# Reshaping a minibinder against a bacterial Aha1-like protein

Our target was a bacterial protein containing an Activator of Hsp90 ATPase homologue 1/2-like C-terminal domain. Its binding site combined a group of aromatic side chains, two acidic loops and the face of a helix.

The target sequence was: MIKVQVTVNAPIQQVWESYNNPSEIQKWNFASEDWYCPHAESDFVVGGRFSSTMSAKDNSFSFDFSGHFTEIIPDEKLAYHIEDGRNVVVLFSTIGKETHIDCSFEPEHENPEALQQEGWQAILNNFKSYVENKS

We began with this 88-residue minibinder: SLSEEEKREILEEIVEMAKEMLERMEEKTEEIKELEKELEEIEKEKEISKELVKRLKRTYYQILKLKGAKAGIVSPRIMKMFRELEKN

Predicted starting complex, target first:
């Protein structure tokens, strides 16, 4: 399992909502400013499907990040399978007035693990920036 | 600003990472062979023009397309390196 993490200067209920609301997901779910997320959808129940589209801003390429939820514990835990069967677990906890997010995911075998960690961490960092600059 | 030597180092690093991504693919399709050839042609160019950087960026995105939704593949480090080359 590859691990990424972030601490967000916001209450856990706000962080949970921003992480899982498709309209908000579109605003942070990309690893670089050269990319954006034009579409996100979620049937937010165990067994429900989710999908986010990630697109290069020059419109030369896009792909879908899709899967289904395996566990949902509000304000605490989100688990899901990516379409290729890899497991992801996202844990939320309160640290003072802030929220800590621990994300663990199974690596795929076609790319170096360092590159995968870098991409997932960048998205999580972008989530932090989005939430902290929301007003 | 970047010197020509610094630009060459950045370009060669992107090319090496792109080649590594192609090498990890299990099948050597004609499309993969064409992308490997394009990377070699880009690496041989002596001047780093804006057009050369655009060719490399298109090639990198074509490699991402081949790898599909096996996500985590958009590297912020590589994107930053492209931005540095594009500024100069």
């Amino acid at each position: 399992m590859i691990k990424v993490q972030v601490t967000v200067n916001a209450p856990i209920q706000q962080v949970w909502e921003s992480y899982n609301n498709p309209s908000e997901i579109q605003k942070w779910n990309f690893a670089s400013e050269d990319w954006y997320c034009p579409h996100a959808e979620s049937d937010f129940v165990v067994g429900g499907r989710f999908s986010s589209t990630m697109s290069a801003k020059d419109n030369s390429f896009s792909f879908d990040f899709s899967g289904h939820f395996t566990e949902i514990i509000p304000d605490e835990k989100l688990a899901y399978h990516i379409e290729d069967g890899r497991n992801v677990v996202v844990l939320f906890s309160t640290i003072g007035k802030e929220t800590h997010i621990d994300c663990s995911f199974e690596p795929e075998h076609e790319n170096p693990e360092a590159l995968q960690q870098e991409g997932w961490q960048a998205i999580l960092n972008n989530f932090k920036s989005y939430v902290e600059n929301k007003s | 600003s970047l010197s020509e030597e610094e630009k060459r180092e950045i370009l060669e690093e992107i090319v090496e990472m792109a080649k590594e991504m192609l090498e990890r693919m299990e099948e050597k399709t004609e499309e993969i062979k064409e992308l490997e050839k394009e990377l070699e042609e880009i690496e041989k160019e002596k001047e780093i023009s804006k057009e050369l950087v655009k060719r490399l960026k298109r090639t990198y995105y074509q490699i991402l397309k081949l790898k599909g939704a096996k996500a985590g593949i958009v590297s912020p480090r590589i994107m930053k390196m492209f931005r540095e080359l594009e500024k100069n």

Every structure and every shift in binding described here came from computation, and none was checked by experiment.

In the starting model, the binder's third helix laid Tyr61, Leu64 and Lys65 across the patch formed by target Trp35 and Phe61. A binder loop then crossed the site into the fourth helix, where Arg77 paired with target Glu118, and Arg83 with target Glu33 and Asp34. From the first helix, binder Arg24 reached the target loop around Glu110. Each mutant was built from, and compared with, the best design up to that point, which we called the parent sequence.

## R24Y/L64V/A69D

With R24Y/L64V/A69D, predicted binding was weaker. Binder Arg24 had rested on target Glu110, Asn111 and Pro112, and binder Leu64 on target Trp35 and Phe61. The mutant could not be placed reliably. Perhaps valine fell short of the rings, or the new aspartate was repelled by nearby target Asp64. The parent sequence stayed.

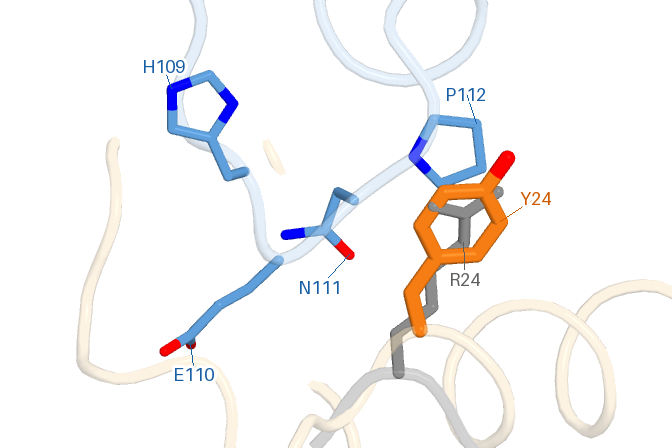
R24Y is shown by target His109 through Pro112, with the old side chain gray, the new one orange and target residues blue. Throughout, dashed lines are the polar contacts of just the one model drawn; only those that persist from model to model count as bonds in the text.

## K67H/P76E

The K67H/P76E mutant bound more weakly in the prediction and was dropped. Binder Lys67 had hydrogen-bonded to the backbone of target Glu110, while binder Pro76 lay against target Glu118 and Ala122. No dependable arrangement emerged, but a glutamate so near target Glu118 plausibly brought like charges together.

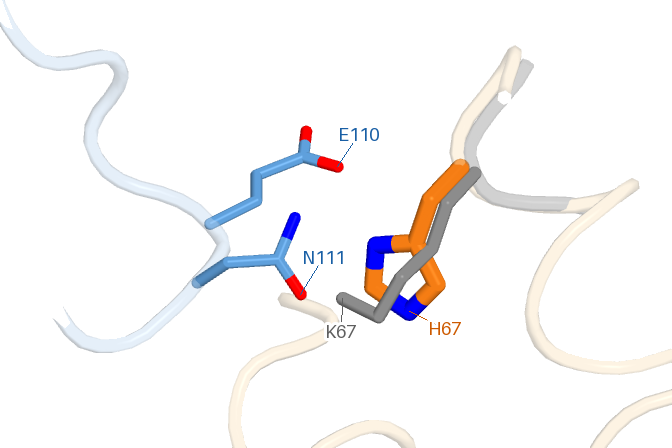
K67H appears beside target Glu110 and Asn111.

## R24M/K70D

R24M/K70D left predicted binding about the same. Binder Met24 covered the same target residues as the arginine had, suggesting that a long, flexible chain could serve without a charge. In the binder loop, position 70 traded a salt bridge with target Glu110 for one with target Arg86, but the aspartate also came close to target Asp84. Attraction and repulsion may have cancelled, and the parent sequence was retained.

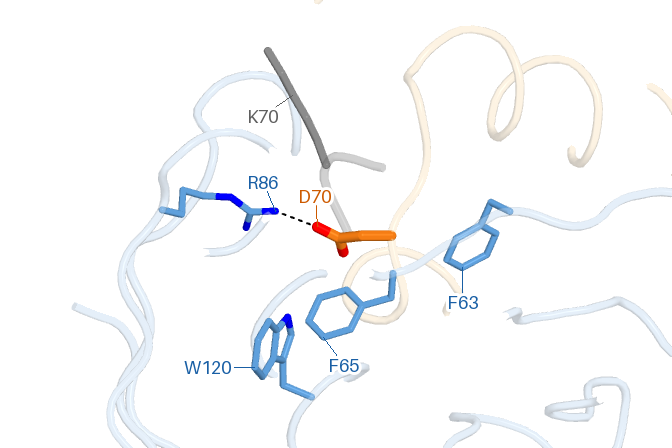
K70D is drawn with target Phe63, Phe65, Arg86 and Trp120.

## A71W/G72Y

Predicted binding weakened with A71W/G72Y, so neither replacement was kept. In the binder loop, Ala71 had touched target Phe65, and Gly72 had only grazed the target helix. The mutant's position was uncertain. Two large rings may have needed more room than the site offered, and losing glycine may have restricted the loop.

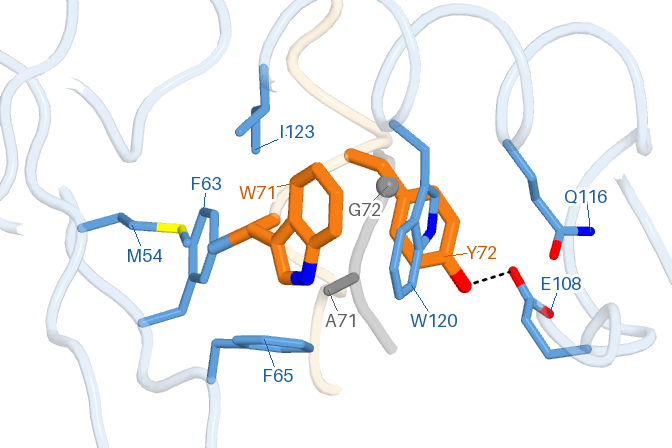
A71W/G72Y is shown among target Met54, Phe63, Phe65 and Trp120.

## A71L/I73L

For A71L/I73L, predicted binding was essentially unchanged. Binder Leu71 kept the contact with target Phe65 and added target Met54, Trp120 and Ile123, all suitable hydrophobic partners. Binder Leu73 met target Asn111, where isoleucine had lacked a regular partner. The contacts did not explain why this extra packing brought no gain, and the parent sequence stood.

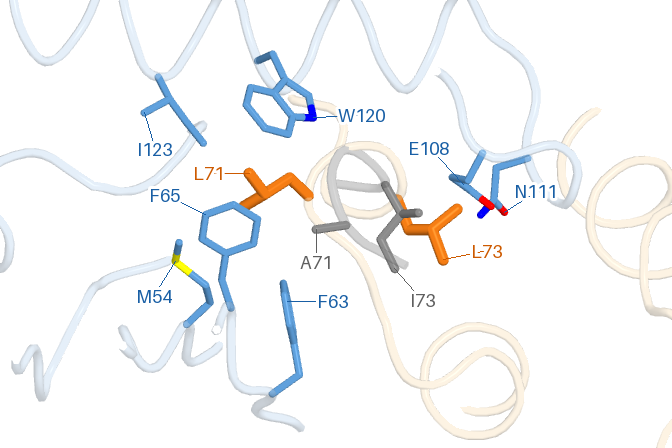
A71L/I73L appears with target Met54, Phe65, Asn111, Trp120 and Ile123.

## K70H/R83N

K70H/R83N gave weaker predicted binding and was set aside. Both binder positions had formed salt bridges, Lys70 with target Glu110 and Arg83 with target Glu33 and Asp34. There was no trustworthy model of the mutant complex, but removing positive charge opposite both acidic loops was a likely cost.

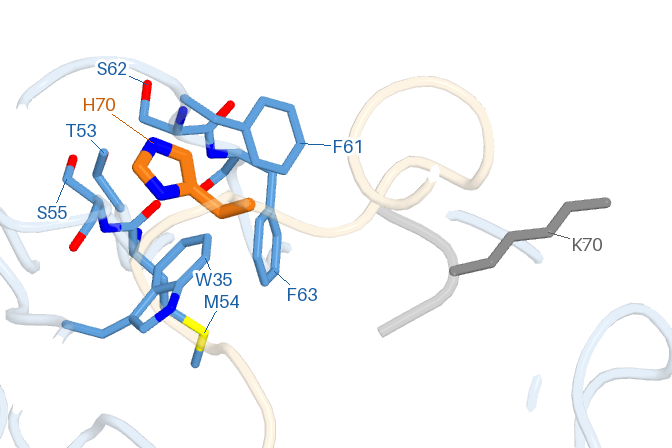
K70H is overlaid on the earlier complex, near target Trp35, Met54, Phe61 and Phe63.

## K70T/I73Y/R77H

K70T/I73Y/R77H gave stronger predicted binding and became the parent sequence. Binder Thr70 had no lasting target contact, and binder His77 leaned on target Leu115, so the salt bridges at both positions were gone. However, binder Tyr73 now lay against target Trp120, and that aromatic pairing may have outweighed the losses.

The interface also shifted elsewhere: binder Lys57 paired with target Asp58, while binder Arg24 slipped off target Asn111 and Pro112. No single replacement could take the credit.

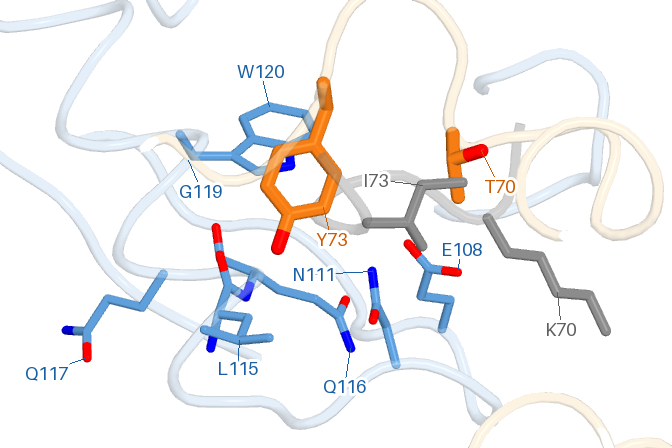
K70T/I73Y is drawn with target Glu108, Asn111, Leu115 and Trp120.

## R24H/Y61K/H77K

After R24H/Y61K/H77K, predicted binding was far weaker, and the mutant was discarded. Binder Tyr61 had sat against target Trp35 and Phe61, with binder Arg24 on target Glu110 and binder His77 on target Leu115. The new contacts could not be assigned. One reasonable suspect was the charged lysine at position 61, replacing a ring that had nestled among other rings.

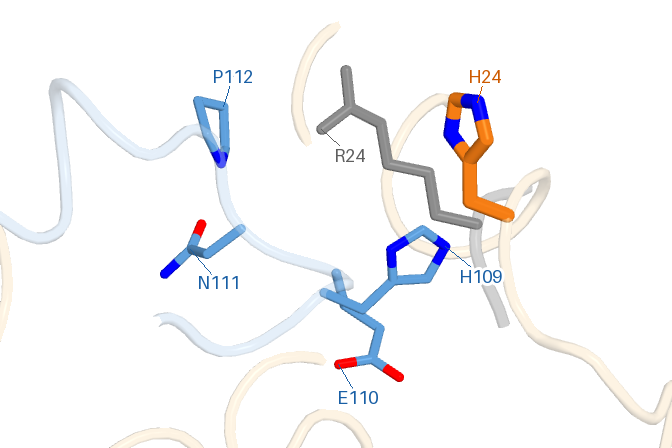
R24H is shown beside target His109, Glu110, Asn111 and Pro112.

## Q62K/G72Q/M79Y

The mutant Q62K/G72Q/M79Y was predicted to bind much more weakly and went no further. On the binder, Gln62 had made no regular contact, Gly72 had brushed target Phe63, and Met79 had rested on target Asp34 and Trp35. Without a reliable complex, we could only infer that added bulk at position 72 or 79 disturbed the fit.

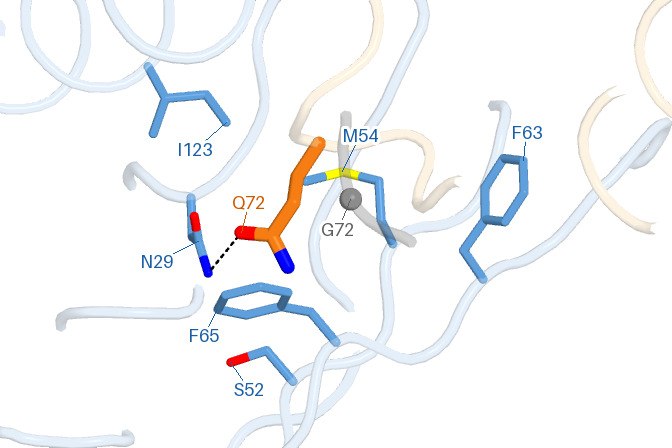
G72Q appears among target Met54, Phe63, Phe65 and Ile123.

## H77Y/R83Y

H77Y/R83Y weakened predicted binding sharply, leaving the parent sequence in place. Binder His77 had touched target Leu115, and binder Arg83 had formed a salt bridge with target Asp34. The mutant found no convincing placement. A neutral tyrosine could not reproduce that charge pair, which may account for some of the loss.

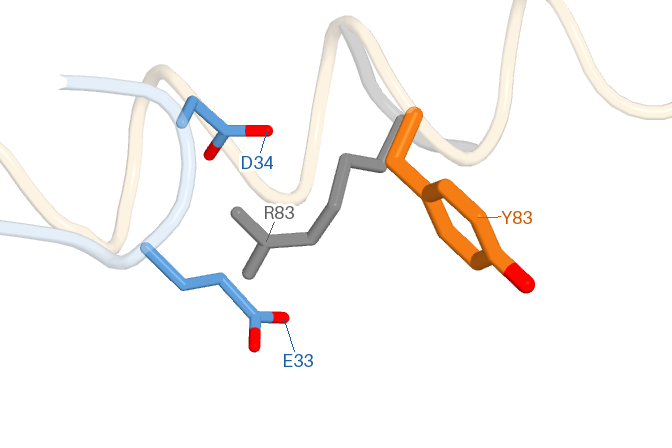
R83Y is drawn next to target Glu33 and Asp34.

## K65S/A71P/S75N

With K65S/A71P/S75N, computed binding was much weaker, and nothing was carried forward. Binder Lys65 had lain along target Phe61, and binder Ser75 had touched target Leu115 and hydrogen-bonded to target Glu118. Binder Ala71 by now lacked a steady partner. The mutant's geometry was unresolved, but serine may have been too short at position 65, and proline may have distorted the loop.

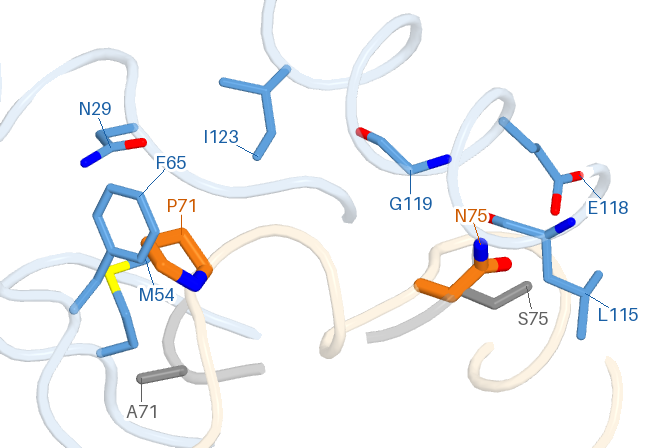
A71P/S75N is shown with target Met54, Phe65, Leu115 and Glu118.

## A18L/G68K/H77R

With A18L/G68K/H77R, predicted binding was stronger, and all three replacements entered the parent sequence. Binder positions 18 and 68 had no consistent target contact before or after. The restored Arg77 kept histidine's contact with target Leu115 and recovered the salt bridge to target Glu118, a natural double role for a long chain with a charged tip.

That offered a plausible explanation, though the other replacements could have acted indirectly. Binder Met17 also reached target Leu115, and binder Tyr61 gained a hydrogen bond to target Trp35.

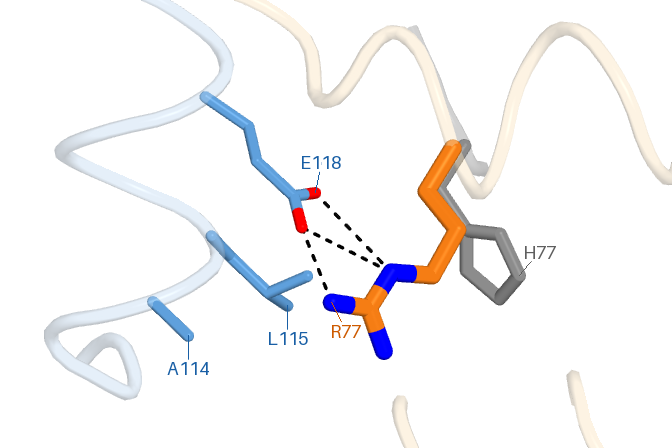
H77R appears beside target Ala114, Leu115 and Glu118.

## R24W/I78D

Predicted binding became far weaker with R24W/I78D, and the pair was rejected. Binder Arg24 had contacted target Glu110 and Pro112 and hydrogen-bonded to the backbone of target His109. Binder Ile78 had just skimmed target Leu115. No clear binding mode remained. Tryptophan may have been too bulky for that target loop, and aspartate may have unsettled the binder's fourth helix.

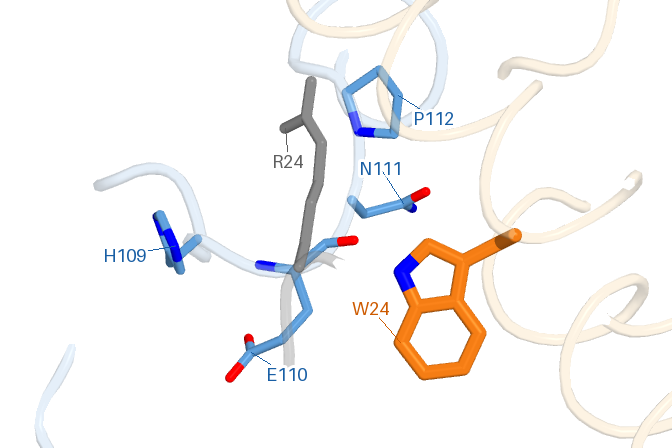
R24W is drawn against target His109 through Pro112.

## R77A/M79Y/R83H

R77A/M79Y/R83H made predicted binding much weaker and was not adopted. Along the binder's fourth helix, Arg77 had paired with target Glu118, Met79 had covered target Ser32 and Asp34, and Arg83 had bridged to target Glu33 and Asp34. Although the mutant complex was uncertain, losing both arginines probably left this helix poorly matched to its acidic neighbours.

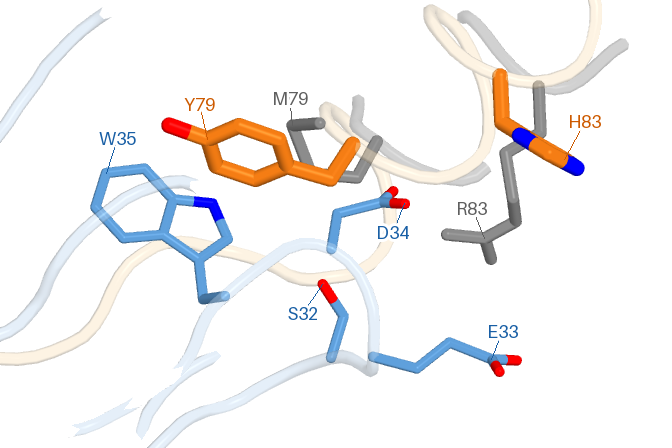
M79Y/R83H is shown with target Ser32, Glu33, Asp34 and Trp35.

## R24Y/V74A/M79L

For R24Y/V74A/M79L, the prediction was far weaker binding, so the parent sequence held. Binder Arg24 had engaged target His109, Glu110 and Pro112, binder Val74 had touched target Trp35, and binder Met79 had met target Ser32 and Asp34. With no credible model to inspect, the cause stayed open: a rigid ring, a shortened side chain or a branched one could each have spoiled the local packing.

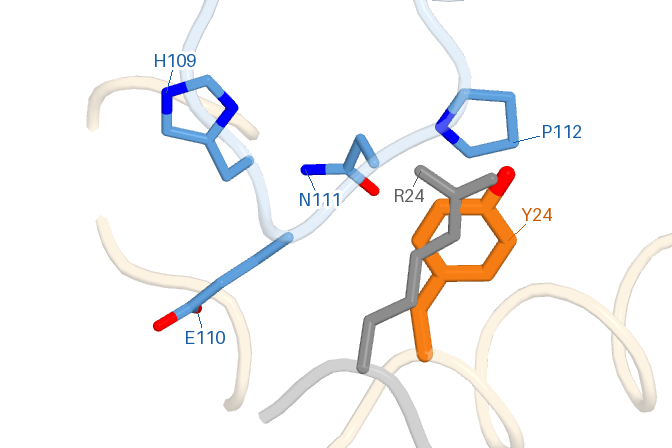
R24Y appears by target His109, Glu110, Asn111 and Pro112.

## P76G/R83T

The P76G/R83T mutant showed much weaker predicted binding and was left behind. Binder Pro76 had fitted against target Glu118, Gly119 and Ala122, and binder Arg83 had paired with target Glu33 and Asp34. The mutant could not be positioned with confidence. Glycine probably gave up both surface and rigidity, while threonine lacked arginine's reach and charge.

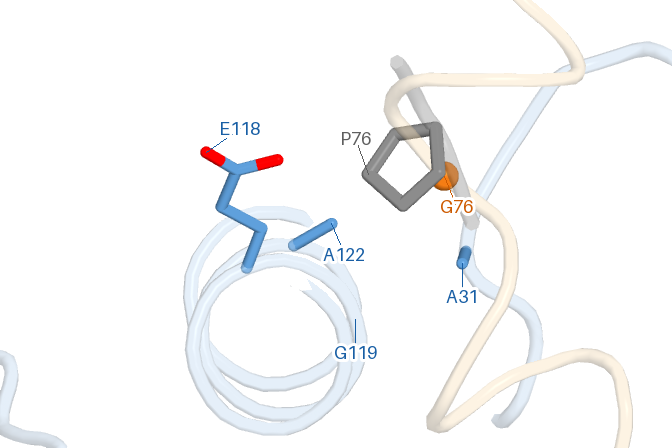
P76G is drawn with target Ala31, Glu118, Gly119 and Ala122.

## E20D/M25R

The E20D/M25R mutant showed stronger predicted binding and took over as the parent sequence. Binder position 20 remained at the fringe of target Pro112. Binder Met25 had scarcely reached target Glu110, whereas arginine lay against it and formed a salt bridge. That charge pair seemed the likelier contributor, although it was not tested alone. Meanwhile, binder Arg24 lost its hydrogen bond to target His109.

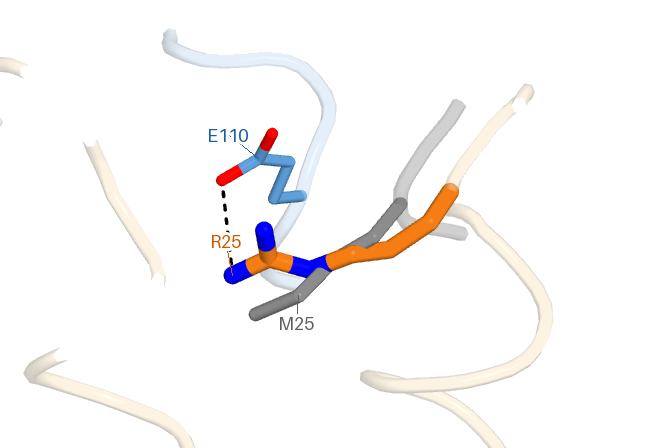
M25R is shown beside target Glu110.

## K67Q/T70K

K67Q/T70K strengthened predicted binding, and both replacements were kept. Binder position 67 gave up a salt bridge with target Glu108, and the glutamine instead touched target Glu110 and hydrogen-bonded to target Asn111. Binder Thr70 had rested on target Phe63. The returning lysine contacted target Asp84, made a backbone hydrogen bond to target Arg86 and formed a salt bridge with target Glu110.

Binder Tyr73 also left target Ile123 and gained target Leu115 and Gln116, hydrogen-bonding to the latter's backbone. Together, the replacements may have seated the whole binder loop better.

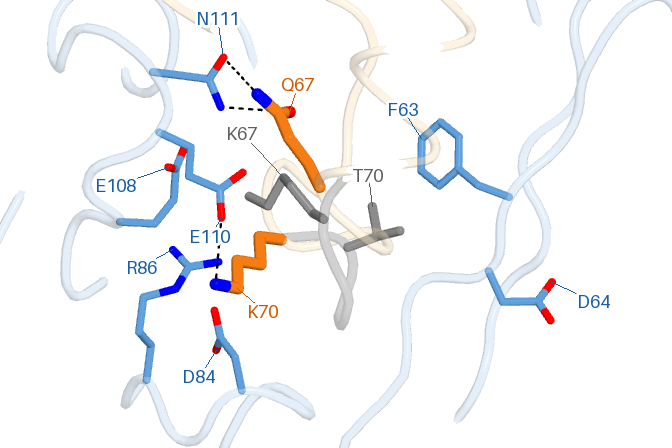
K67Q/T70K appears with target Phe63, Asp84, Arg86, Glu108, Glu110 and Asn111.

## A18L/E20D/M25R/K67Q/G68K/I73Y

That mutant was the best design overall, with a confidently modelled interface and far stronger predicted binding than the start. Binder positions 70 and 77 had returned to their original residues, leaving A18L/E20D/M25R/K67Q/G68K/I73Y as the net change.

The final sequence was: SLSEEEKREILEEIVEMLKDMLERREEKTEEIKELEKELEEIEKEKEISKELVKRLKRTYYQILKLQKAKAGYVSPRIMKMFRELEKN

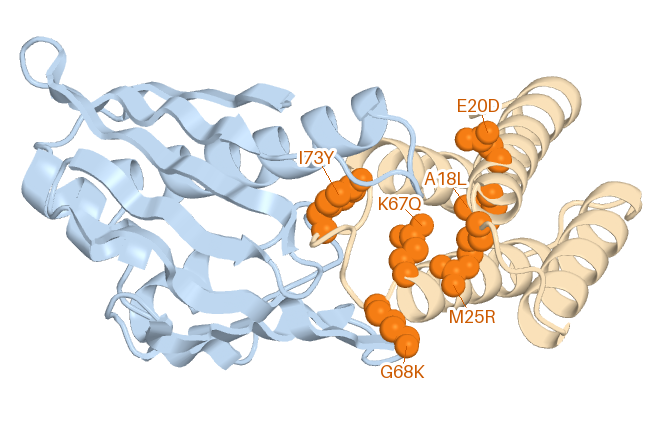
The whole final complex is shown with the target pale blue, the binder pale orange and side chains that differ from the start as orange spheres.

## What this target wanted from a binder

Because every mutant combined replacements, the preferences at individual positions remained inferences. Over the hydrophobic surface, the predictions favored aromatic and nonpolar packing: binder Tyr61, Leu64, Val74 and the stem of Lys65 on the patch of target Trp35 and Phe61, binder Tyr73 on target Trp120, and a compact binder Pro76 against the target helix.

Around it, they favored long, positive side chains facing acids: binder Arg25 and Lys70 at target Glu110, binder Arg77 at target Glu118, and binder Arg83 at target Glu33 and Asp34. The charges at 70 and 77 could be spared in one combination, but every mutant that replaced Arg83 had weaker predicted binding. Binder position 67 suited a flexible hydrogen-bonding residue such as glutamine, and position 24 a long chain such as arginine or methionine.

On the binder, the predictions argued against rings at 24, lysine at 61, tryptophan or proline at 71, large side chains in place of Gly72, and giving up Pro76, Met79 or Arg83.